Designing an antibody Fv against a BON domain protein

The target is a BON domain protein from Planctomycetaceae: MNKLYRVDNPHELAARVNAALRRASHEVSRNTRFQVFANQVRVSGKIGSYYQKQLAQEALKKLSPEIDVINEMTVER

The starting Fv, numbered sequentially along each chain: VH: QVQLQESGPGLVKPSETLSLTCTVSGFSDSSYSDHWVRQAPGKGLEWLGVIFSDGDTYYNTPFTSRLTISVDTSKNQFSLKLSSVTAADTAVYYCARFGWFNTGHWGQGTLVTVSS VL: EIVLTQSPDFQSVTPKEKVTITCRASQSVFSYLHWYQQKPDQSPKLLIKHASERDSGIPSRFSGSGSGTDFTLTINSLEAEDAATYYCQQDVYEYTTFGQGTKLEIK

Every structure and outcome here is predicted, and nothing comes from measurement.

The first mutant has glycine in place of VH Asp29, which makes no steady contact, and aspartate in place of VL Glu94, which touches target Phe37 and hydrogen-bonds to the Val36 and Ala38 backbones (residues without VH or VL are the target's). It is predicted to bind far worse than the start. No reliable pose emerges, so contacts cannot explain why.

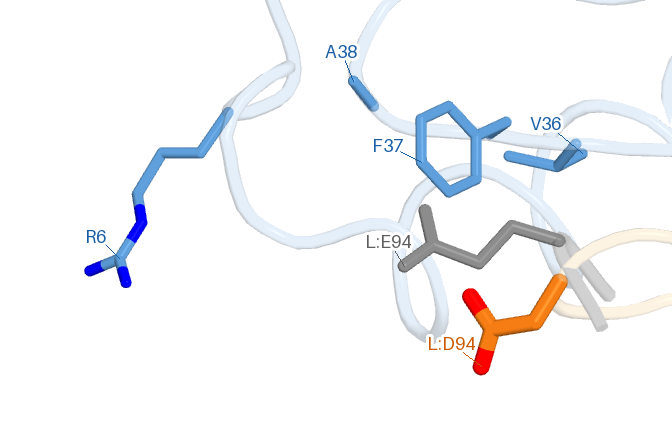
Aspartate in place of VL Glu94 near target Val36, Phe37 and Ala38, with the old side chain gray, the new orange and the target blue. Only one of the repeated predictions is pictured each time, with dashes for its possible hydrogen bonds; a bond that most other predictions lack is treated as absent in the text.

Next come tyrosine in place of VH Ser53, which grazes Glu72, and valine in place of VH Phe101, which rests on Lys46. The modelled interface deteriorates sharply. The Fv cannot be placed with confidence; crowding by the tyrosine is one possibility.

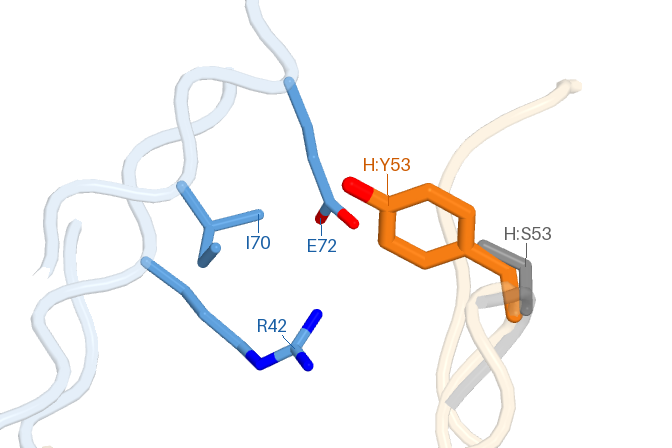
Tyrosine in place of VH Ser53, overlaid on the earlier pose near target Arg42, Ile70 and Glu72.

Another mutant puts tryptophan in place of VH Asp54, valine in place of VH Tyr58, glutamine in place of VL Val92 and serine in place of VL Tyr93. The originals respectively salt-bridge Arg42, contact Phe37 and Gln40, contact Phe34 and Val36, and cover His11 and Ala14. A much weaker binder is expected. Its pose is uncertain, perhaps because so many contacts are disturbed together.

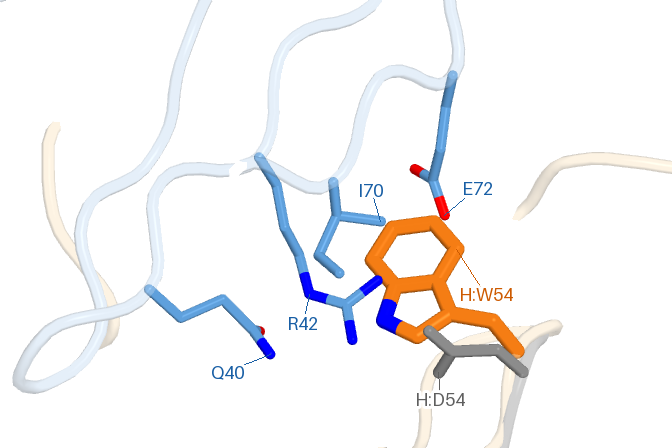
Tryptophan in place of VH Asp54, overlaid on the earlier pose near target Arg42 and Glu72.

Now take arginine in place of VH Asp56, which bonds to Gln40 and Arg42, and glycine in place of VL Glu94, which lies along Val36 to Ala38. The modelled interface improves, making this the current lead. The arginine touches Gln40 and salt-bridges Asp68, which may offset its closeness to positive Arg42. Glycine keeps the backbone bond to Val36, suggesting the glutamate side chain is dispensable.

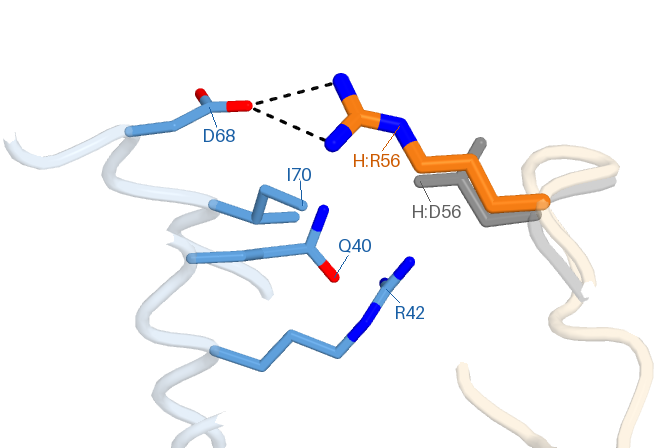
Arginine in place of VH Asp56 near target Gln40, Arg42 and Asp68.

Onto that go valine in place of VH Ser31, arginine in place of VH Phe101, asparagine in place of VL Asp91 and leucine in place of VL Val92. The old VH residues touch Glu72, Gly45 and Lys46, and the VL pair Phe34 to Val36. Predicted binding is far worse. There is no dependable pose, though arginine might be repelled by Lys46 and Arg33.

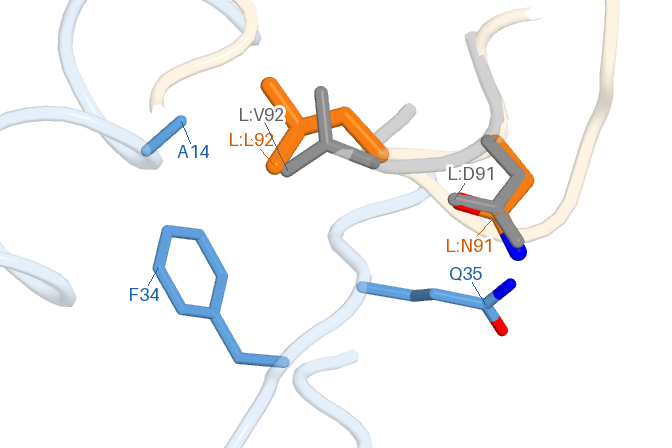
Leucine in place of VL Val92 and asparagine in place of VL Asp91, overlaid on the earlier pose near target Phe34 and Gln35.

Leucine in place of VL Val92, which contacts Phe34 and Val36, returns alongside tryptophan in place of VL Thr96, which has no steady partner. This mutant is predicted to bind better and becomes the current lead. Leucine keeps both contacts, VL Tyr93 gains a hydrogen bond to His11, and VH Trp100 leaves Arg33. The new tryptophan makes no lasting contact, so the gain may reflect a subtly reshaped loop.

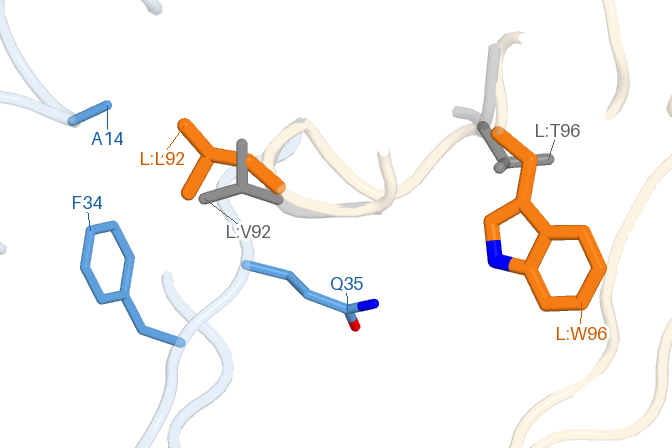
Leucine in place of VL Val92 and tryptophan in place of VL Thr96 near target Phe34 and Gln35.

The next pair is leucine in place of VH Phe101, now against Arg33 and Gly45, and histidine in place of VL Gln27, against His11. Predicted binding is essentially unchanged, and neither is kept. Histidine still meets His11 while leucine loses contact, suggesting the phenyl ring contributes little.

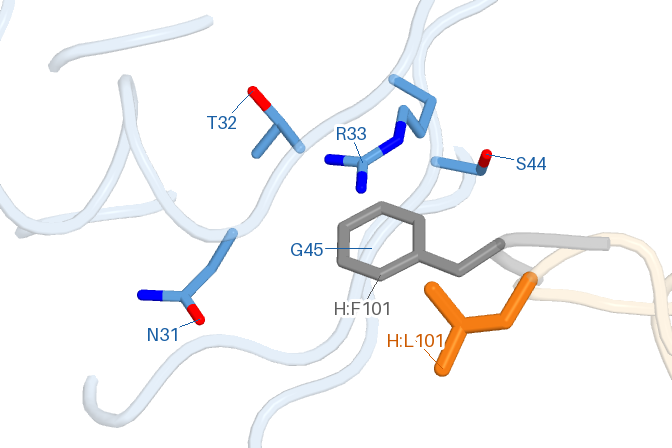
Leucine in place of VH Phe101 near target Arg33 and Gly45.

Alanine in place of VH Phe52 and asparagine in place of VH Tyr58 alter one ring lying on Arg42 and another contacting Phe37 and Gln40. The modelled interface deteriorates greatly. Of those contacts only Phe37 remains, so lost aromatic packing is a likely cause.

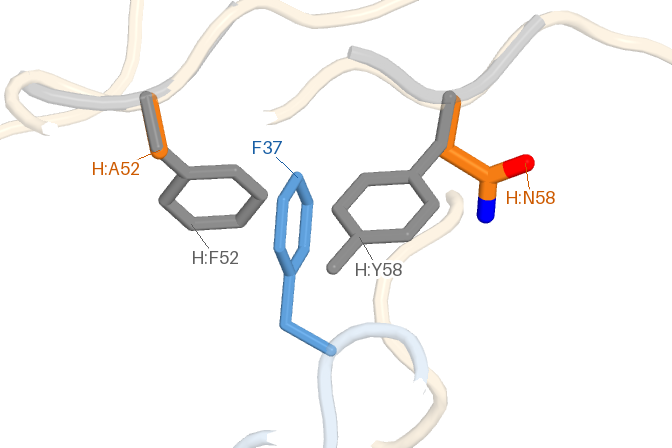
Asparagine in place of VH Tyr58 and alanine in place of VH Phe52 near target Phe37, with the old binder overlaid on the new pose.

Another mutant combines glutamate in place of VH Phe52, beside Arg42, with tryptophan in place of VL His50, beside Arg33. It is expected to be a far weaker binder. The Fv docks differently: tryptophan still meets Arg33, but glutamate lands on Pro10 instead of pairing with Arg42. Opposite charge seems no substitute for the ring, although either change could be responsible.

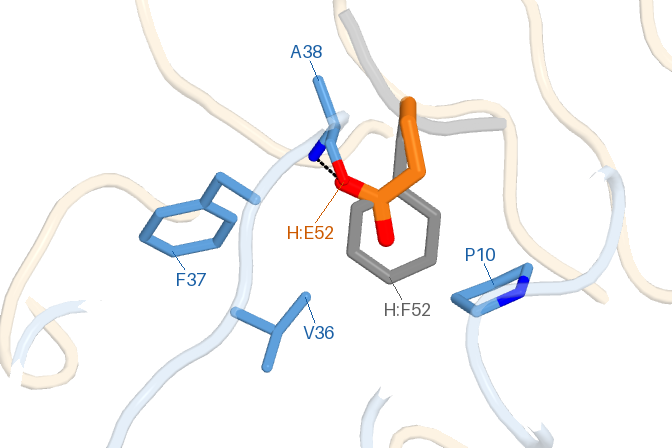
Glutamate in place of VH Phe52 near target Pro10 and Phe37, with the old binder overlaid on the new pose.

Next are valine in place of VH Ser31, which brushes Glu72, isoleucine in place of VL Asp91, whose backbone bonds to Gln35, and, at positions without steady contacts, aspartate in place of VL Ser31 and leucine in place of VL Asp55. Predicted binding is better, and all four enter the current lead. Valine packs against Glu72, aspartate salt-bridges Arg33, isoleucine keeps the backbone bond, and leucine stays out of contact. The new charge pair plausibly helps, but its share cannot be separated.

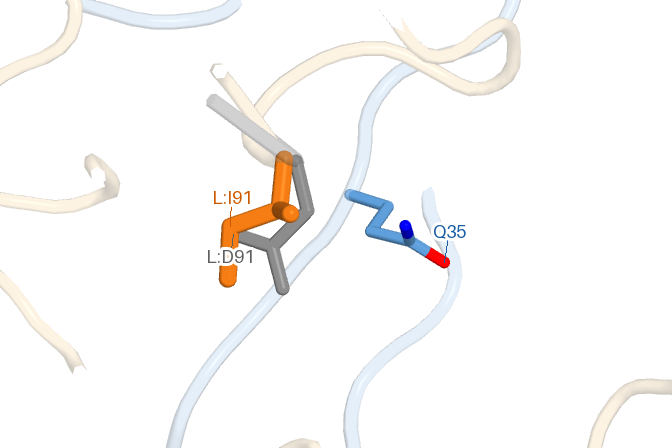
Isoleucine in place of VL Asp91 near target Gln35.

Threonine in place of VH Ser28, which has no steady contact, accompanies asparagine in place of VH Trp100, now lying across Ser44, Lys46 and Thr74. The modelled interface is about as good as before, so the current lead stands. Asparagine hydrogen-bonds to the Gly45 backbone, possibly compensating for the lost ring.

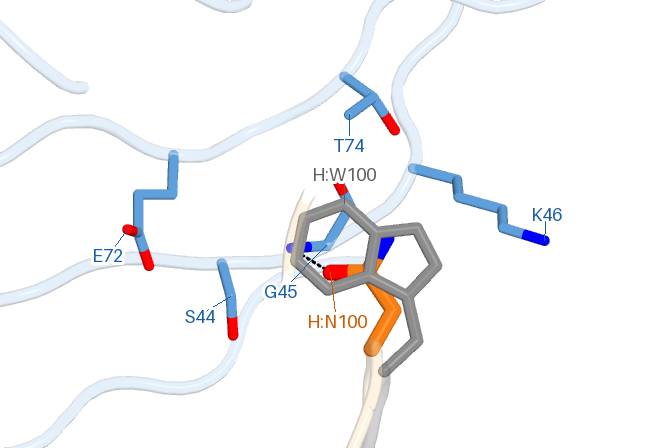
Asparagine in place of VH Trp100 near target Ser44, Gly45 and Lys46.

Then come serine in place of VH Arg56, which contacts Asp68 and Ile70, and phenylalanine in place of VL Tyr32, which covers Arg33 and Phe34 and hydrogen-bonds to the latter's backbone. This mutant is predicted to bind much worse. Serine bonds to Arg42 and phenylalanine retains the packing, so the missing Asp68 salt bridge, the missing tyrosine hydroxyl or both probably matter.

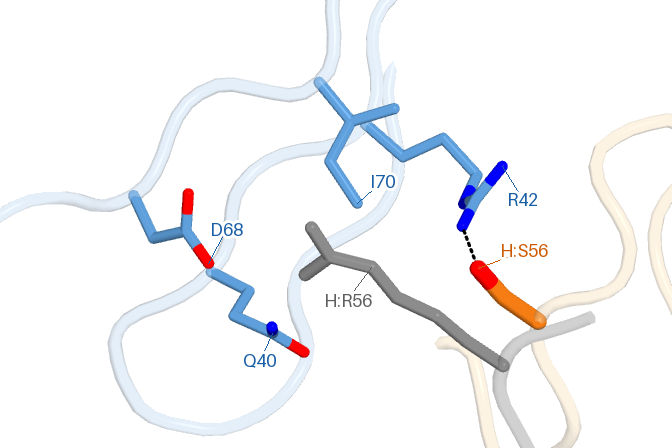
Serine in place of VH Arg56 near target Arg42, Asp68 and Ile70.

Starting from those same contacts, try glutamate in place of VH Arg56 and alanine in place of VL Tyr32. A weaker binder is expected. Glutamate rests against Arg42, alanine loses the target, and VH Trp100 regains Arg33. The same two polar bonds disappear, but the contacts do not clearly explain why these harsher changes cost less.

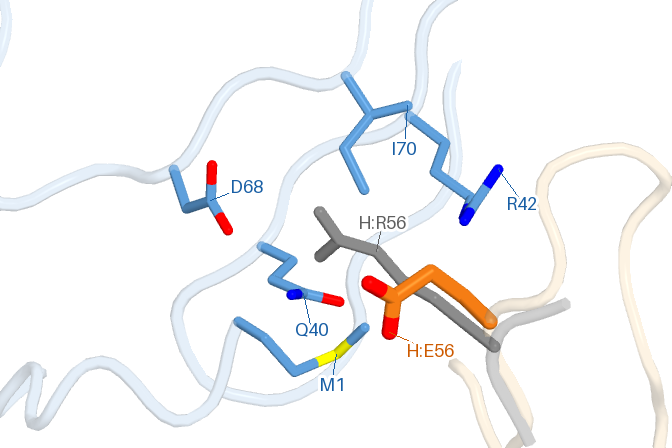
Glutamate in place of VH Arg56 near target Arg42, Asp68 and Ile70.

Lysine in place of VH Tyr58 and glutamate in place of VL Tyr32 replace the partners of Phe37 and Gln40 and of Arg33 and Phe34. The modelled interface deteriorates severely. The pose shifts, lysine finds no steady partner, and glutamate salt-bridges Arg33 but leaves Phe34. That charge pair apparently cannot repay the loss of both tyrosines.

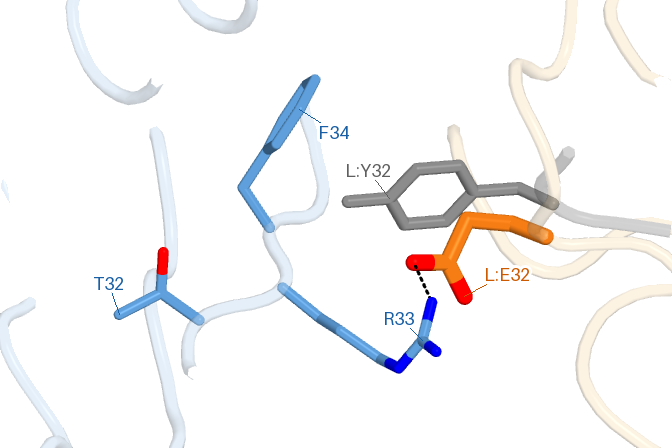
Glutamate in place of VL Tyr32 near target Arg33 and Phe34.

Another mutant carries tryptophan in place of VH Phe101, tyrosine in place of both VL Leu92 and VL Gly94, and methionine in place of VL Tyr95. Between them, the originals touch Arg33, Phe34, Val36 and, faintly, Phe37. Predicted binding is much worse. Tryptophan adds Ser44 and the Val36 backbone bonds survive, but the pose moves and VL Tyr92 trades Phe34 for His11 and Ala14. The added bulk may be displacing the loop.

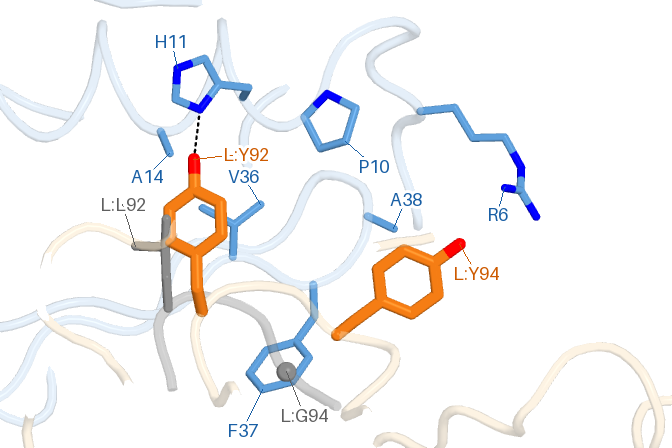
Tyrosine in place of VL Leu92 and VL Gly94 near target His11, Ala14, Val36 and Phe37.

Now consider glycine in place of VH Phe101, which leans on Arg33, and proline in place of VL Tyr95, which skims Phe37. This is expected to be a stronger binder and becomes the current lead. Neither new residue holds a contact, but VH Trp47 and VL Trp96 reach Phe37 and VH Asn102 hydrogen-bonds to Gln35, while VH Tyr58 loses its Gln40 bond. Removing the large rings may let their neighbors settle closer.

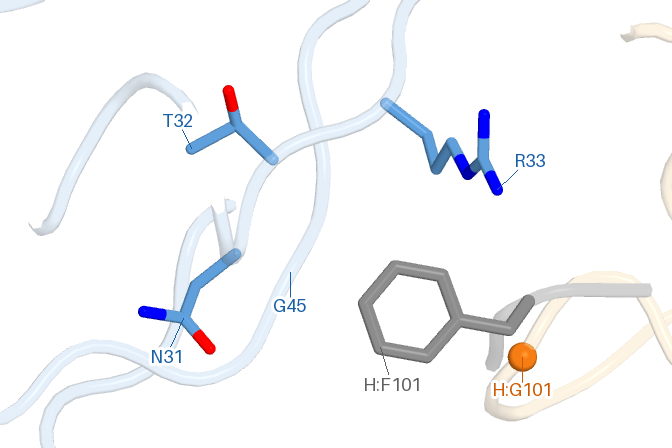
Glycine in place of VH Phe101 near target Arg33 and Gly45.

Asparagine in place of VL Ile91 and phenylalanine in place of VL Leu92 change the residues running along Phe34 to Val36. The modelled interface deteriorates. Both backbone bonds persist and phenylalanine adds packing on Val36, but VH Trp47 loses Phe37, VH Asn102 loses Gln35 and VL Phe30 loses Asn18. Local gains seem to cost fit elsewhere.

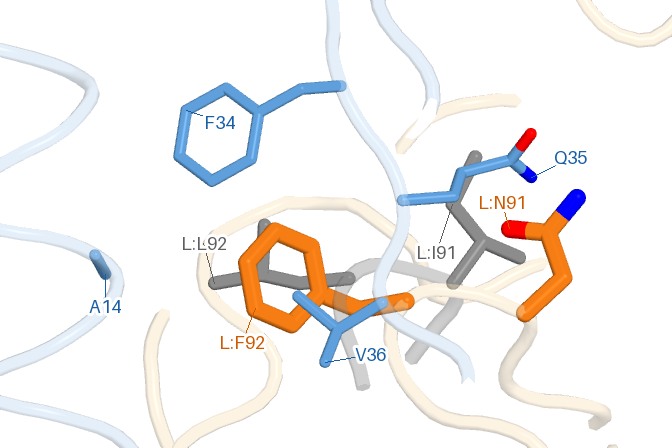
Phenylalanine in place of VL Leu92 and asparagine in place of VL Ile91 near target Phe34, Gln35 and Val36.

The best design overall carries Val31, Arg56 and Gly101 in VH, and Asp31, Leu55, Ile91, Leu92, Gly94, Pro95 and Trp96 in VL. It is predicted to bind far better than the start, with a confidently modelled interface.

Its sequence: VH: QVQLQESGPGLVKPSETLSLTCTVSGFSDSVYSDHWVRQAPGKGLEWLGVIFSDGRTYYNTPFTSRLTISVDTSKNQFSLKLSSVTAADTAVYYCARFGWGNTGHWGQGTLVTVSS VL: EIVLTQSPDFQSVTPKEKVTITCRASQSVFDYLHWYQQKPDQSPKLLIKHASERLSGIPSRFSGSGSGTDFTLTINSLEAEDAATYYCQQILYGPWTFGQGTKLEIK

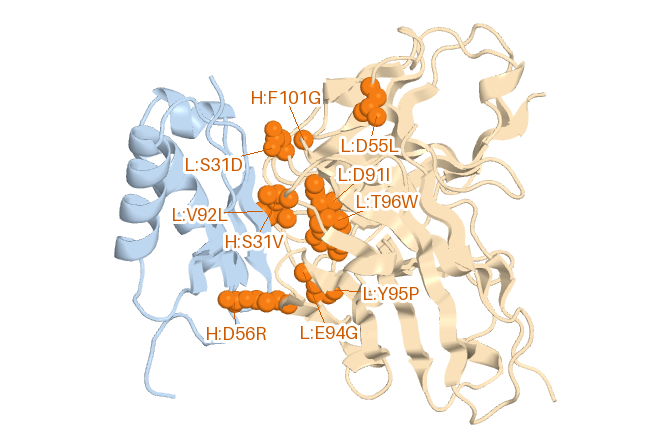
The final complex, with the target pale blue, the binder pale orange and side chains that differ from the start as orange spheres.

For this target, the predictions favor backbone hydrogen bonds from VL positions 91, 92 and 94 to the strand at Gln35 and Val36, with medium aliphatic side chains at the first two and glycine at the third. Around them they favor aromatics: VL Tyr32 on Arg33 and Phe34, VL Phe30 and VL Tyr93 on the target helix, and VH Trp47, VH Phe52, VH Tyr58 and VL Trp96 around Phe37. The preferred charge pairs are VH Asp54 with Arg42, VH Arg56 with Asp68, and VL Asp31 with Arg33. Glycine at VH 101 and proline at VL 95 suit the model together, and VH 100 need not be aromatic.

The predictions argue against trading the rings at VH 52, VH 58 and VL 32 for small or charged residues, and against loading VL 92 and VL 94 with aromatics. Since every mutant combines changes, each single-position preference remains an inference.